# Minibinder design review: DUF3072 domain-containing protein

The target is a DUF3072 domain-containing protein from Alphaproteobacteria.

Target sequence: MTDPNPKLDPDPPTNTEKDPADWVSGDDPMTGAQASYLKTLSEEVDEPSAFAADLSKAEASRRIDDLKGRLRAGG

Starting binder: SKELEKSLEELYEEMLKAFENIVKKNGKINVLVLVKFYDAMAKMVAELGPYYEKPYDEVIDKVWDKAMKEYKKANQ

Folding the sequences together gives this model.
Amino acid sequence: MTDPNPKLDPDPPTNTEKDPADWVSGDDPMTGAQASYLKTLSEEVDEPSAFAADLSKAEASRRIDDLKGRLRAGG
Amino acid sequence: SKELEKSLEELYEEMLKAFENIVKKNGKINVLVLVKFYDAMAKMVAELGPYYEKPYDEVIDKVWDKAMKEYKKANQ
């Protein structure tokens, strides 16, 4: 089995999520999954303006994380 | 690799079947259950690291589209 990192470092892939800015494909357009998820979350927190159609993967992920935090705090 | 991609695809399809059954059996479900499903998919791809290939996005999109449709239908 090969570790994704060339060094045996358990922290980046398992204990913390990678920063979206560090993603290999972060500048690519957001995926259909990200778009539908972000739209659903924005409606759940009653802030539809948090959704935009032209986001990058990194930007969509950041907004998704923010909305997830709002859902948990609101709960 | 192609073998890992196929195994991940099969795992996601099994997760999708389980999710669909939960939704069909219970109907309206808390959005946080949906959040957990998305997180699990995203974390598996993140663990691939240097083995990640762009076709995994397409597998995720296909599986997620089905899961979201079932969620929305049940939660209308």

All structures and binding effects here are model predictions, and experiments might show something different.

## 1. Positions 32 and 47

Two changes are made to the binder: L to F at position 32 and E to P at position 47, both in helix 2. L32 grazes target L71 and R72, while E47 has no regular partner. The predicted outcome for binding is essentially no change. F32 rests against target L71, P47 stays unengaged and the pose shifts. Neither mutation is kept.

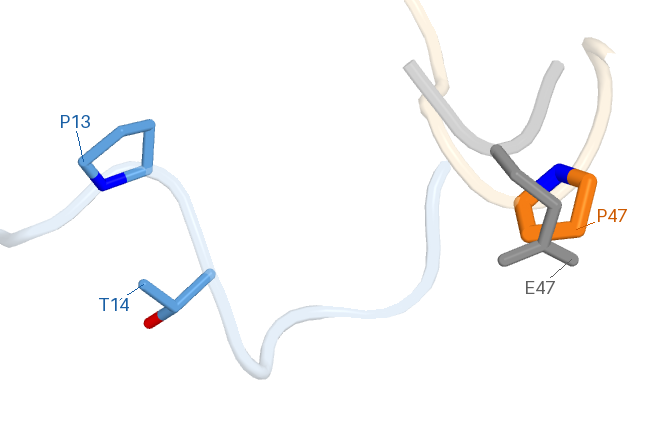
E (gray) to P (orange) at position 47, with target P13 and T14 in blue. Only one of the repeated predictions is pictured each time, with dashes for its possible hydrogen bonds; the discussion ignores those that don't recur across predictions.

## 2. Positions 38, 50 and 68

This mutant combines Y to L at position 38, P to E at position 50 and M to F at position 68. Y38 lies against target Y37 and M68 against target T40; loop residue P50 makes no lasting contact. Introducing them decreases predicted affinity. No reliable pose emerges, so the cause is unclear, and the starting design stands.

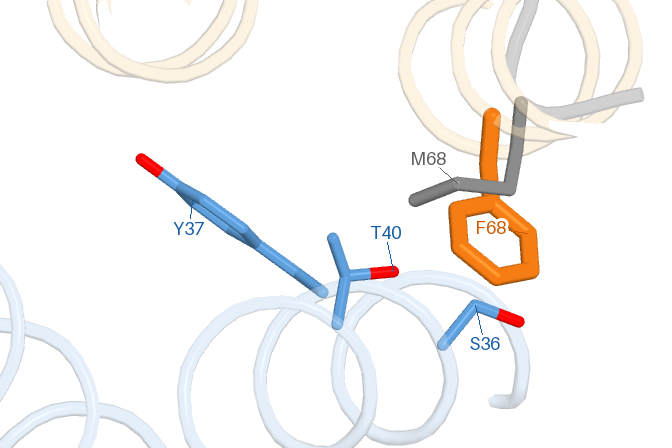
M to F at position 68, with target S36, Y37 and T40.

## 3. Position 34

L to F at position 34, where helix 2 skims target T40, is predicted to be unfavorable. The binder cannot be placed with confidence, perhaps because the rigid ring fits less easily than leucine. L34 stays.

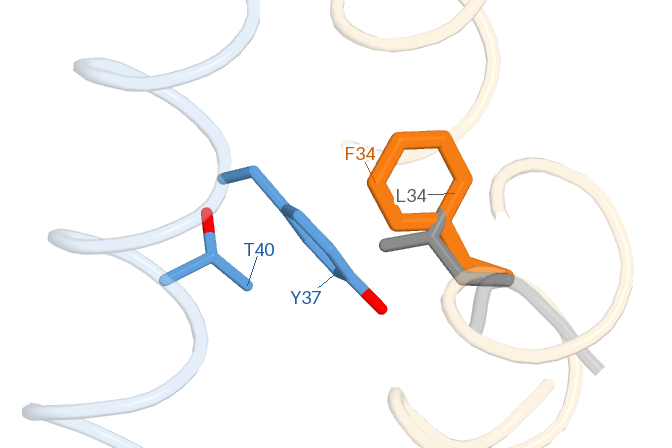
L to F at position 34, overlaid on the earlier pose, with target Y37 and T40.

## 4. Position 47

The change is E to D at position 47, shortening an acid that has no regular partner. The computed outcome for binding is about the same. D47 just reaches target T16, apparently too lightly to matter, and is not kept.

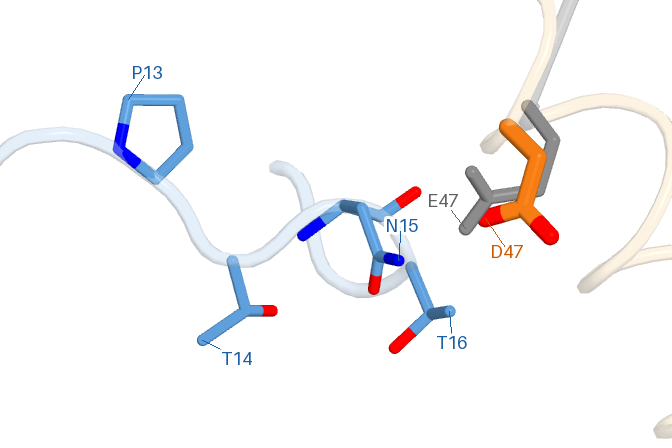
E to D at position 47, with target P13 through T16.

## 5. Positions 34 and 50

L to F at position 34, beside target T40, is paired with P to H at position 50, an unengaged loop site. Introducing both lowers predicted affinity and leaves the pose uncertain. F34 alone suffices for a decline, so the effect of H50 is unknown. Both are dropped.

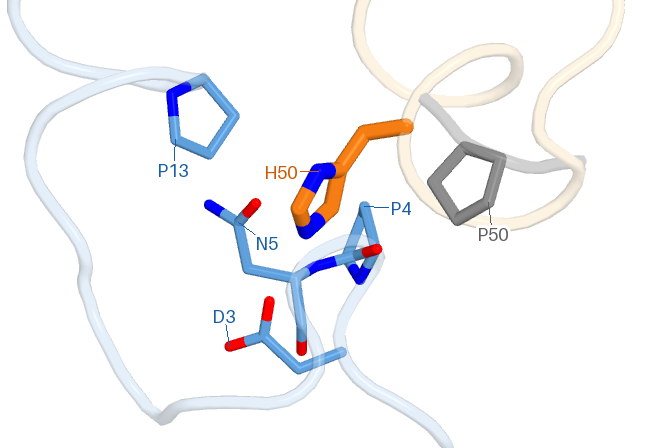
P to H at position 50, overlaid on the earlier pose, with target D3, P4, N5 and P13.

## 6. Positions 39, 64 and 71

The mutations are D to L at position 39, W to Y at position 64 and Y to L at position 71. D39 forms a salt bridge with target K68, and Y71 brushes target T40 and E44. W64 covers target A33 and Y37 and hydrogen bonds to the target's S36 and A33 backbone. The prediction is unfavorable, with no dependable pose. Losing the charge pair or reshaping the aromatic contacts could be responsible. None is kept.

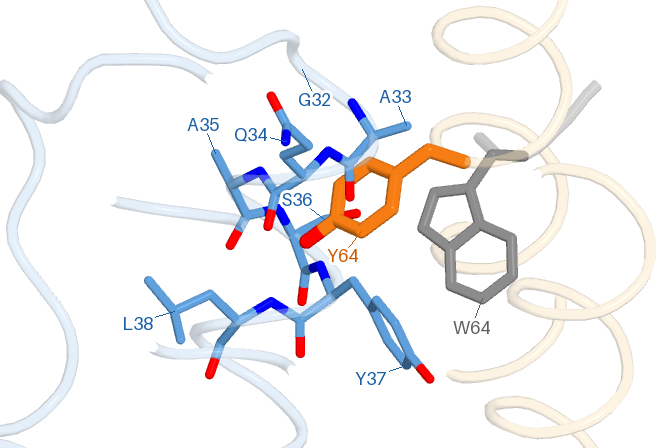
W to Y at position 64, overlaid on the earlier pose, with target G32 through L38.

## 7. Positions 34, 38 and 47

Helix 2 takes three changes: L to T at position 34, Y to I at position 38 and E to L at position 47. L34 skims target T40, Y38 meets target Y37, and E47 is unpartnered. The predicted outcome is a decline, with the pose unresolved, and the mutant is discarded. As in mutant 2, losing the Y38 ring may contribute, though neither isolates it.

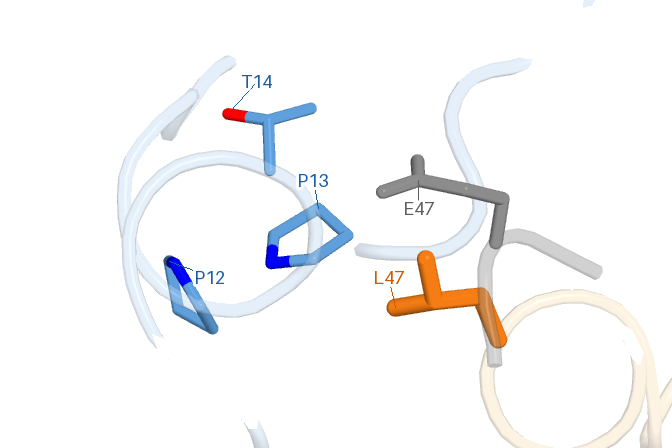
E to L at position 47, overlaid on the earlier pose, with target P12, P13 and T14.

## 8. Position 42

A to M at position 42 enlarges a helix 2 residue with no consistent target contact. Introducing it greatly increases predicted affinity. M42 has no consistent contact either, but on helix 3, M68 now meets target S36, and K72 hydrogen bonds to target T40 and pairs with target E43. The effect seems indirect, perhaps through packing that repositions the helices. This becomes the best design so far.

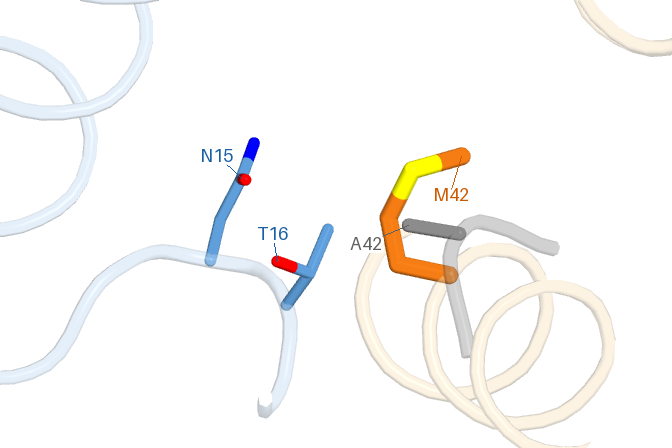
A to M at position 42, with target N15 and T16.

## 9. Position 68

M to T at position 68, where methionine spans target S36 and T40, is predicted to be strongly unfavorable. T68 scarcely reaches S36, binder W64 loses its hydrogen bond to that serine, and binder K72 loses both new contacts. The short, branched side chain probably cannot support this stretch of the interface. M68 stays.

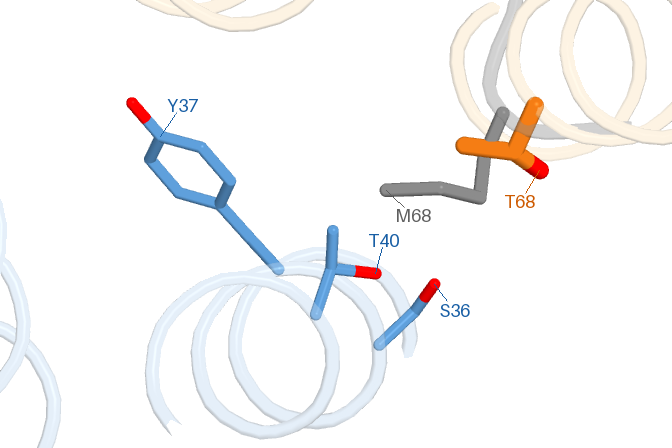
M to T at position 68, with target S36, Y37 and T40.

## 10. Positions 53 and 64

Helix 3 takes two changes: E to M at position 53 and W to F at position 64. E53 leans on target V24, while W64 engages target A33, S36 and Y37. The predicted outcome for binding is an improvement, and both are carried forward.

F64 keeps the packing against target A33 and Y37 without tryptophan's hydrogen bonds, and M53 only grazes target S25. Binder L34 gains packing with target Y37 and binder D61 a hydrogen bond to target T31, although K72 loses target E43. The smaller ring may let the helices seat better.

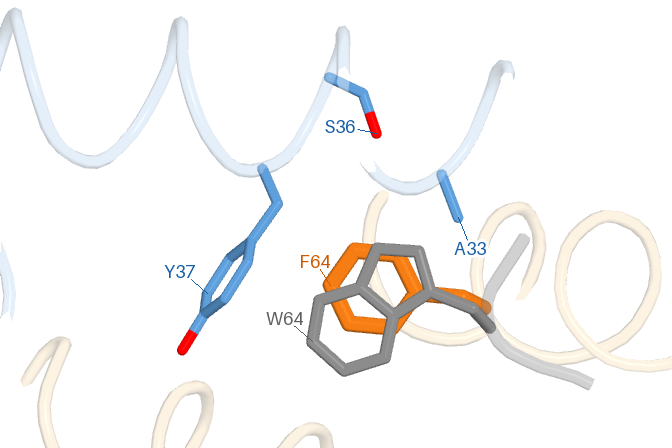
W to F at position 64, with target A33, S36 and Y37.

## 11. Position 58

E to K at position 58 reverses a helix 3 charge that has no target partner. Introducing it leaves predicted affinity about level. K58 is equally unengaged, which likely explains the indifference, and is not adopted.

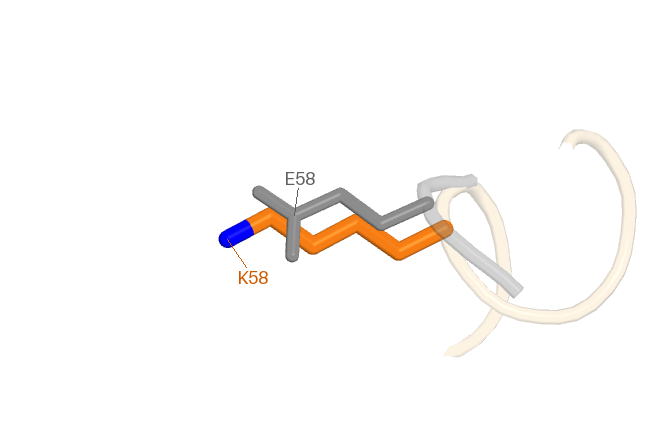
E to K at position 58, with no target residue close enough to draw.

## 12. Positions 46, 50 and 68

This mutant carries A to L at position 46, P to Q at position 50 and M to K at position 68. A46 sits against target N15, which P50 brushes, and M68 covers target S36, Y37 and T40. The prediction is strongly unfavorable, and no credible pose remains. Crowding at position 46, a looser loop or the new charge could each contribute. The set is rejected.

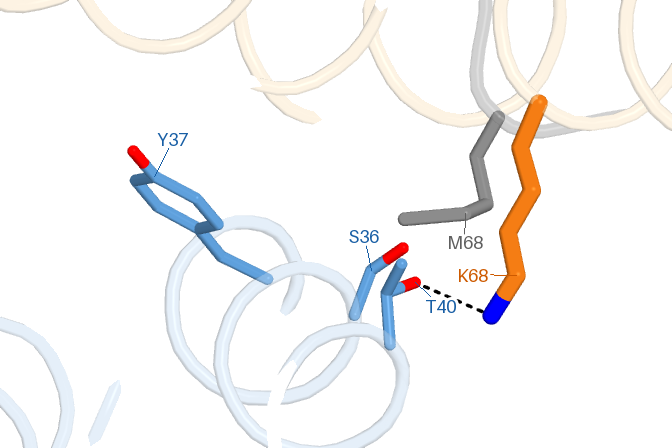
M to K at position 68, with target S36, Y37 and T40.

## 13. Positions 52 and 53

The changes are Y to H at position 52 and M to E at position 53. Loop residue Y52 rests on target W23, and M53 grazes target S25. The modelled outcome for binding is little change. H52 lightly touches target K57, E53 skims target V24 and S25, and binder D61 loses its bond to target T31. The lost contacts appear dispensable, but neither mutation is kept.

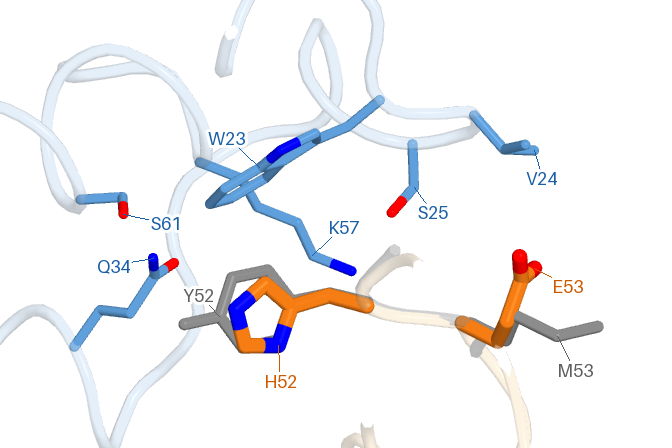
Y to H at position 52 and M to E at position 53, with target W23, V24, S25 and K57.

## 14. Position 49

G to S at position 49 adds a side chain where the loop brushes target N15. Introducing it sharply decreases predicted affinity and leaves no reliable pose. So faint a contact hardly explains this; the turn may need backbone angles that glycine adopts most easily. G49 stays.

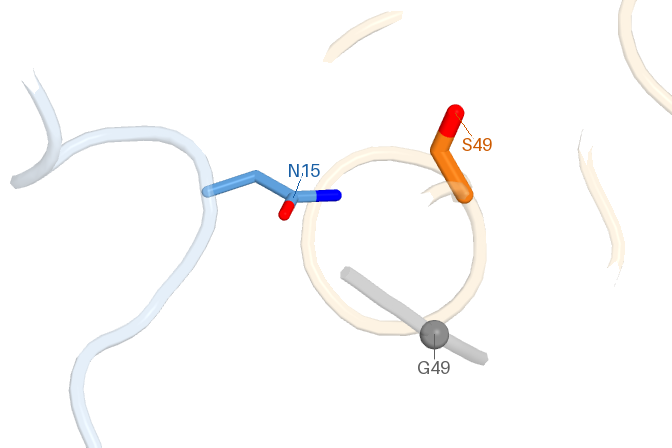
G to S at position 49, overlaid on the earlier pose, with target N15.

## 15. Positions 39 and 45

D to Y at position 39 comes with V to S at position 45. D39 forms salt bridges with target K68 and R72, while V45 has no regular target contact. The prediction is strongly unfavorable, with the pose undetermined. Losing the acid is a plausible cause, as in mutant 6, but serine could also weaken the binder's own packing. Both are dropped.

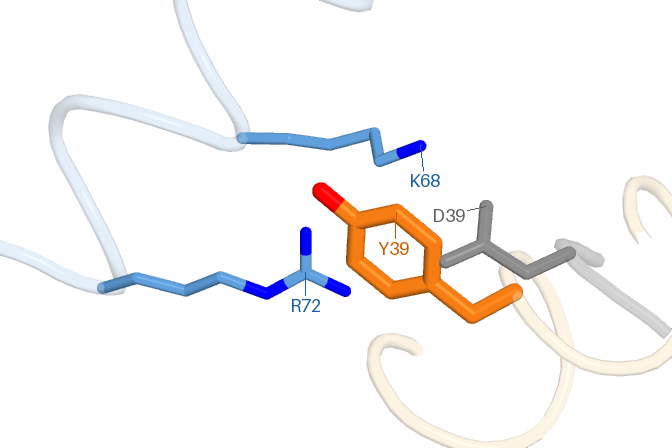
D to Y at position 39, overlaid on the earlier pose, with target K68 and R72.

## 16. Position 53

The change is M to E at position 53, a reversion at a site grazing target S25. The predicted outcome for binding is about the same. E53 only skims target V24 and S25. Since F64 performs similarly with either residue here, it probably accounts for the gain in mutant 10. M53 remains.

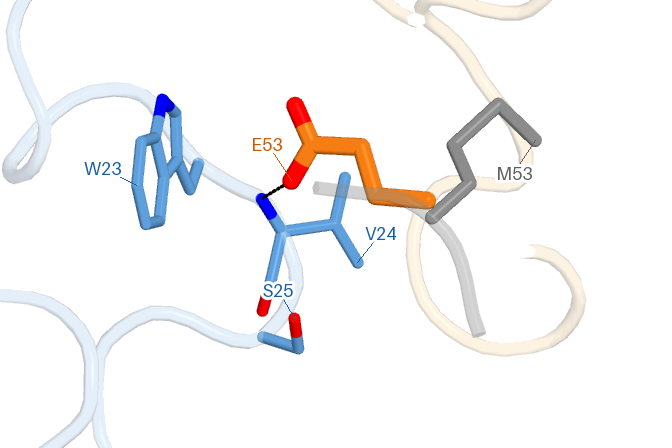
M to E at position 53, with target W23, V24 and S25.

## 17. Position 46

A to D at position 46 puts an acid where alanine meets target N15. Introducing it leaves computed affinity roughly unchanged. That contact disappears, as does the packing of binder Y52 against target W23, suggesting that neither contributes much. A46 stays.

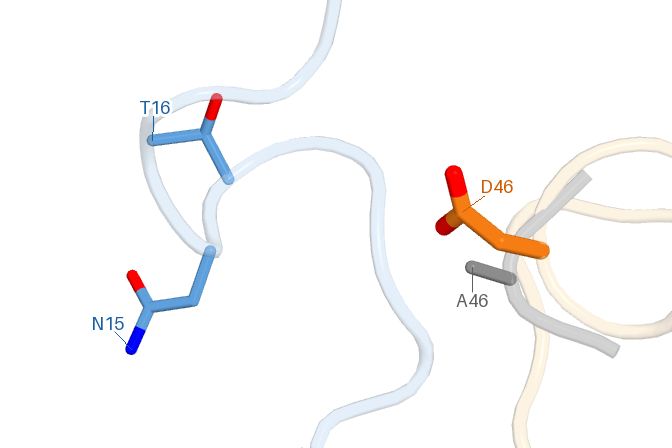
A to D at position 46, with target N15 and T16.

## 18. Position 32

L to M at position 32, where leucine grazes target L71 and R72, has no clear predicted effect. M32 settles against target L71, as F32 does in mutant 1, so closer contact there seems to add little. L32 stays.

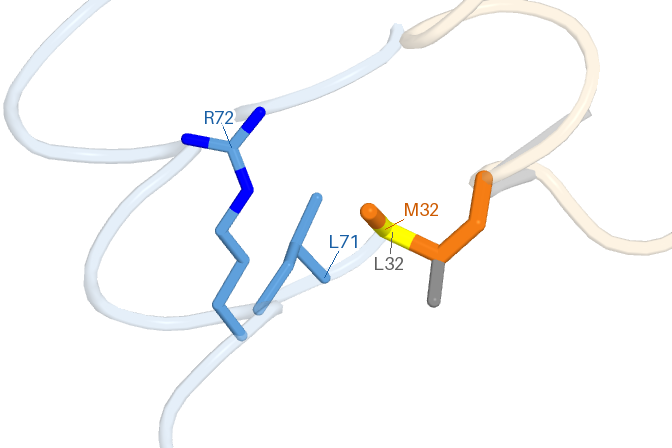
L to M at position 32, with target L71 and R72.

## 19. Positions 51, 52 and 68

Three changes are made: Y to K at position 51, Y to H at position 52 and M to K at position 68. Y51 hydrogen bonds to target K18 and, through its backbone, target N15, and lies against target K18, W23 and V24. Y52 rests on target W23, and M68 covers target S36, Y37 and T40. The predicted outcome for binding is an improvement, and all three are kept.

K51 and H52 only brush target D22, while binder K68 hydrogen bonds to target T40 and to both the side chain and backbone of target S36. Binder Y38, F64 and Y71 gain packing against target A33, S36 and T40, respectively; binder V31, L34 and V35 lose it against target L71, Y37 and K68. Lysine plausibly combines methionine's reach with a tip suited to hydroxyl groups, but its effect is never isolated. The decline in mutant 12 now seems to depend on the mutations accompanying it.

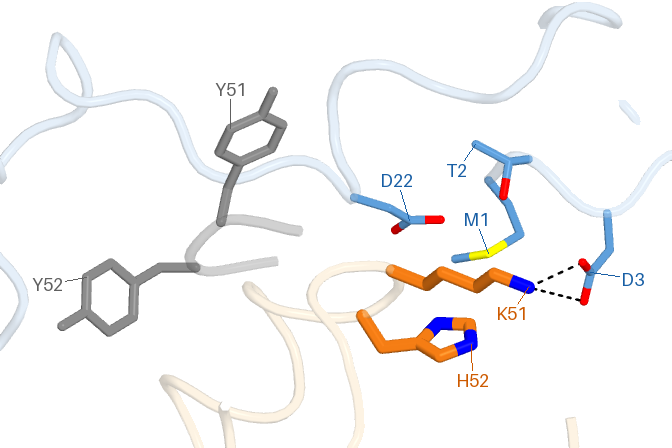
Y to K at position 51 and Y to H at position 52, with the old binder overlaid on the new pose near target M1, T2, D3 and D22.

## What the predictions favor

Mutant 19 is the best design overall, with a confidently modelled interface and far better predicted binding than the start. It carries M42, K51, H52, M53, F64 and K68.

Final binder: SKELEKSLEELYEEMLKAFENIVKKNGKINVLVLVKFYDAMMKMVAELGPKHMKPYDEVIDKVFDKAKKEYKKANQ

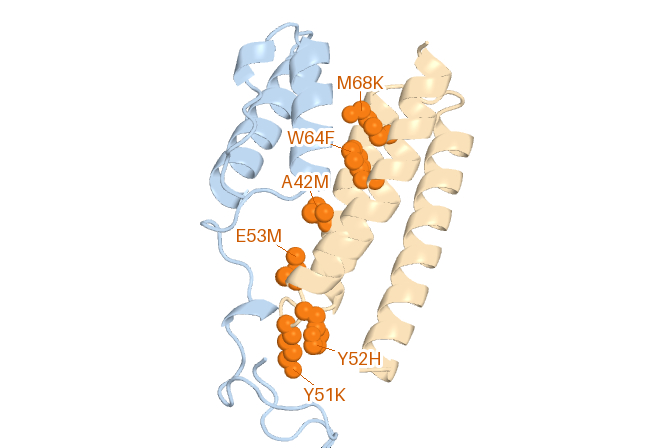
The final complex, with the target pale blue, the binder pale orange and side chains that differ from the start as orange spheres.

The predictions favor a hydrophobic center, with binder V35, Y38 and F64 gathered around target Y37 and both rings also meeting target A33. Phenylalanine appears preferable to tryptophan at position 64. Position 68 suits a long, flexible side chain reaching target S36 and T40, while binder Y71 and V31 extend the packing to target T40 and E44. Methionine at position 42 gives a large, apparently indirect benefit.

Acids flank this center: binder D39 pairs with target K68, D57 pairs with target K57, and D61 hydrogen bonds to the target backbone at G32 and A33. Positions 57 and 61 are untested by mutation.

Binder positions 32, 53 and 58 tolerate the substitutions tried. The predictions argue against phenylalanine at 34, serine in place of G49 and threonine at 68. Less conclusively, because the evidence comes from combined mutations, they also argue against giving up the ring at 38 or the acid at 39.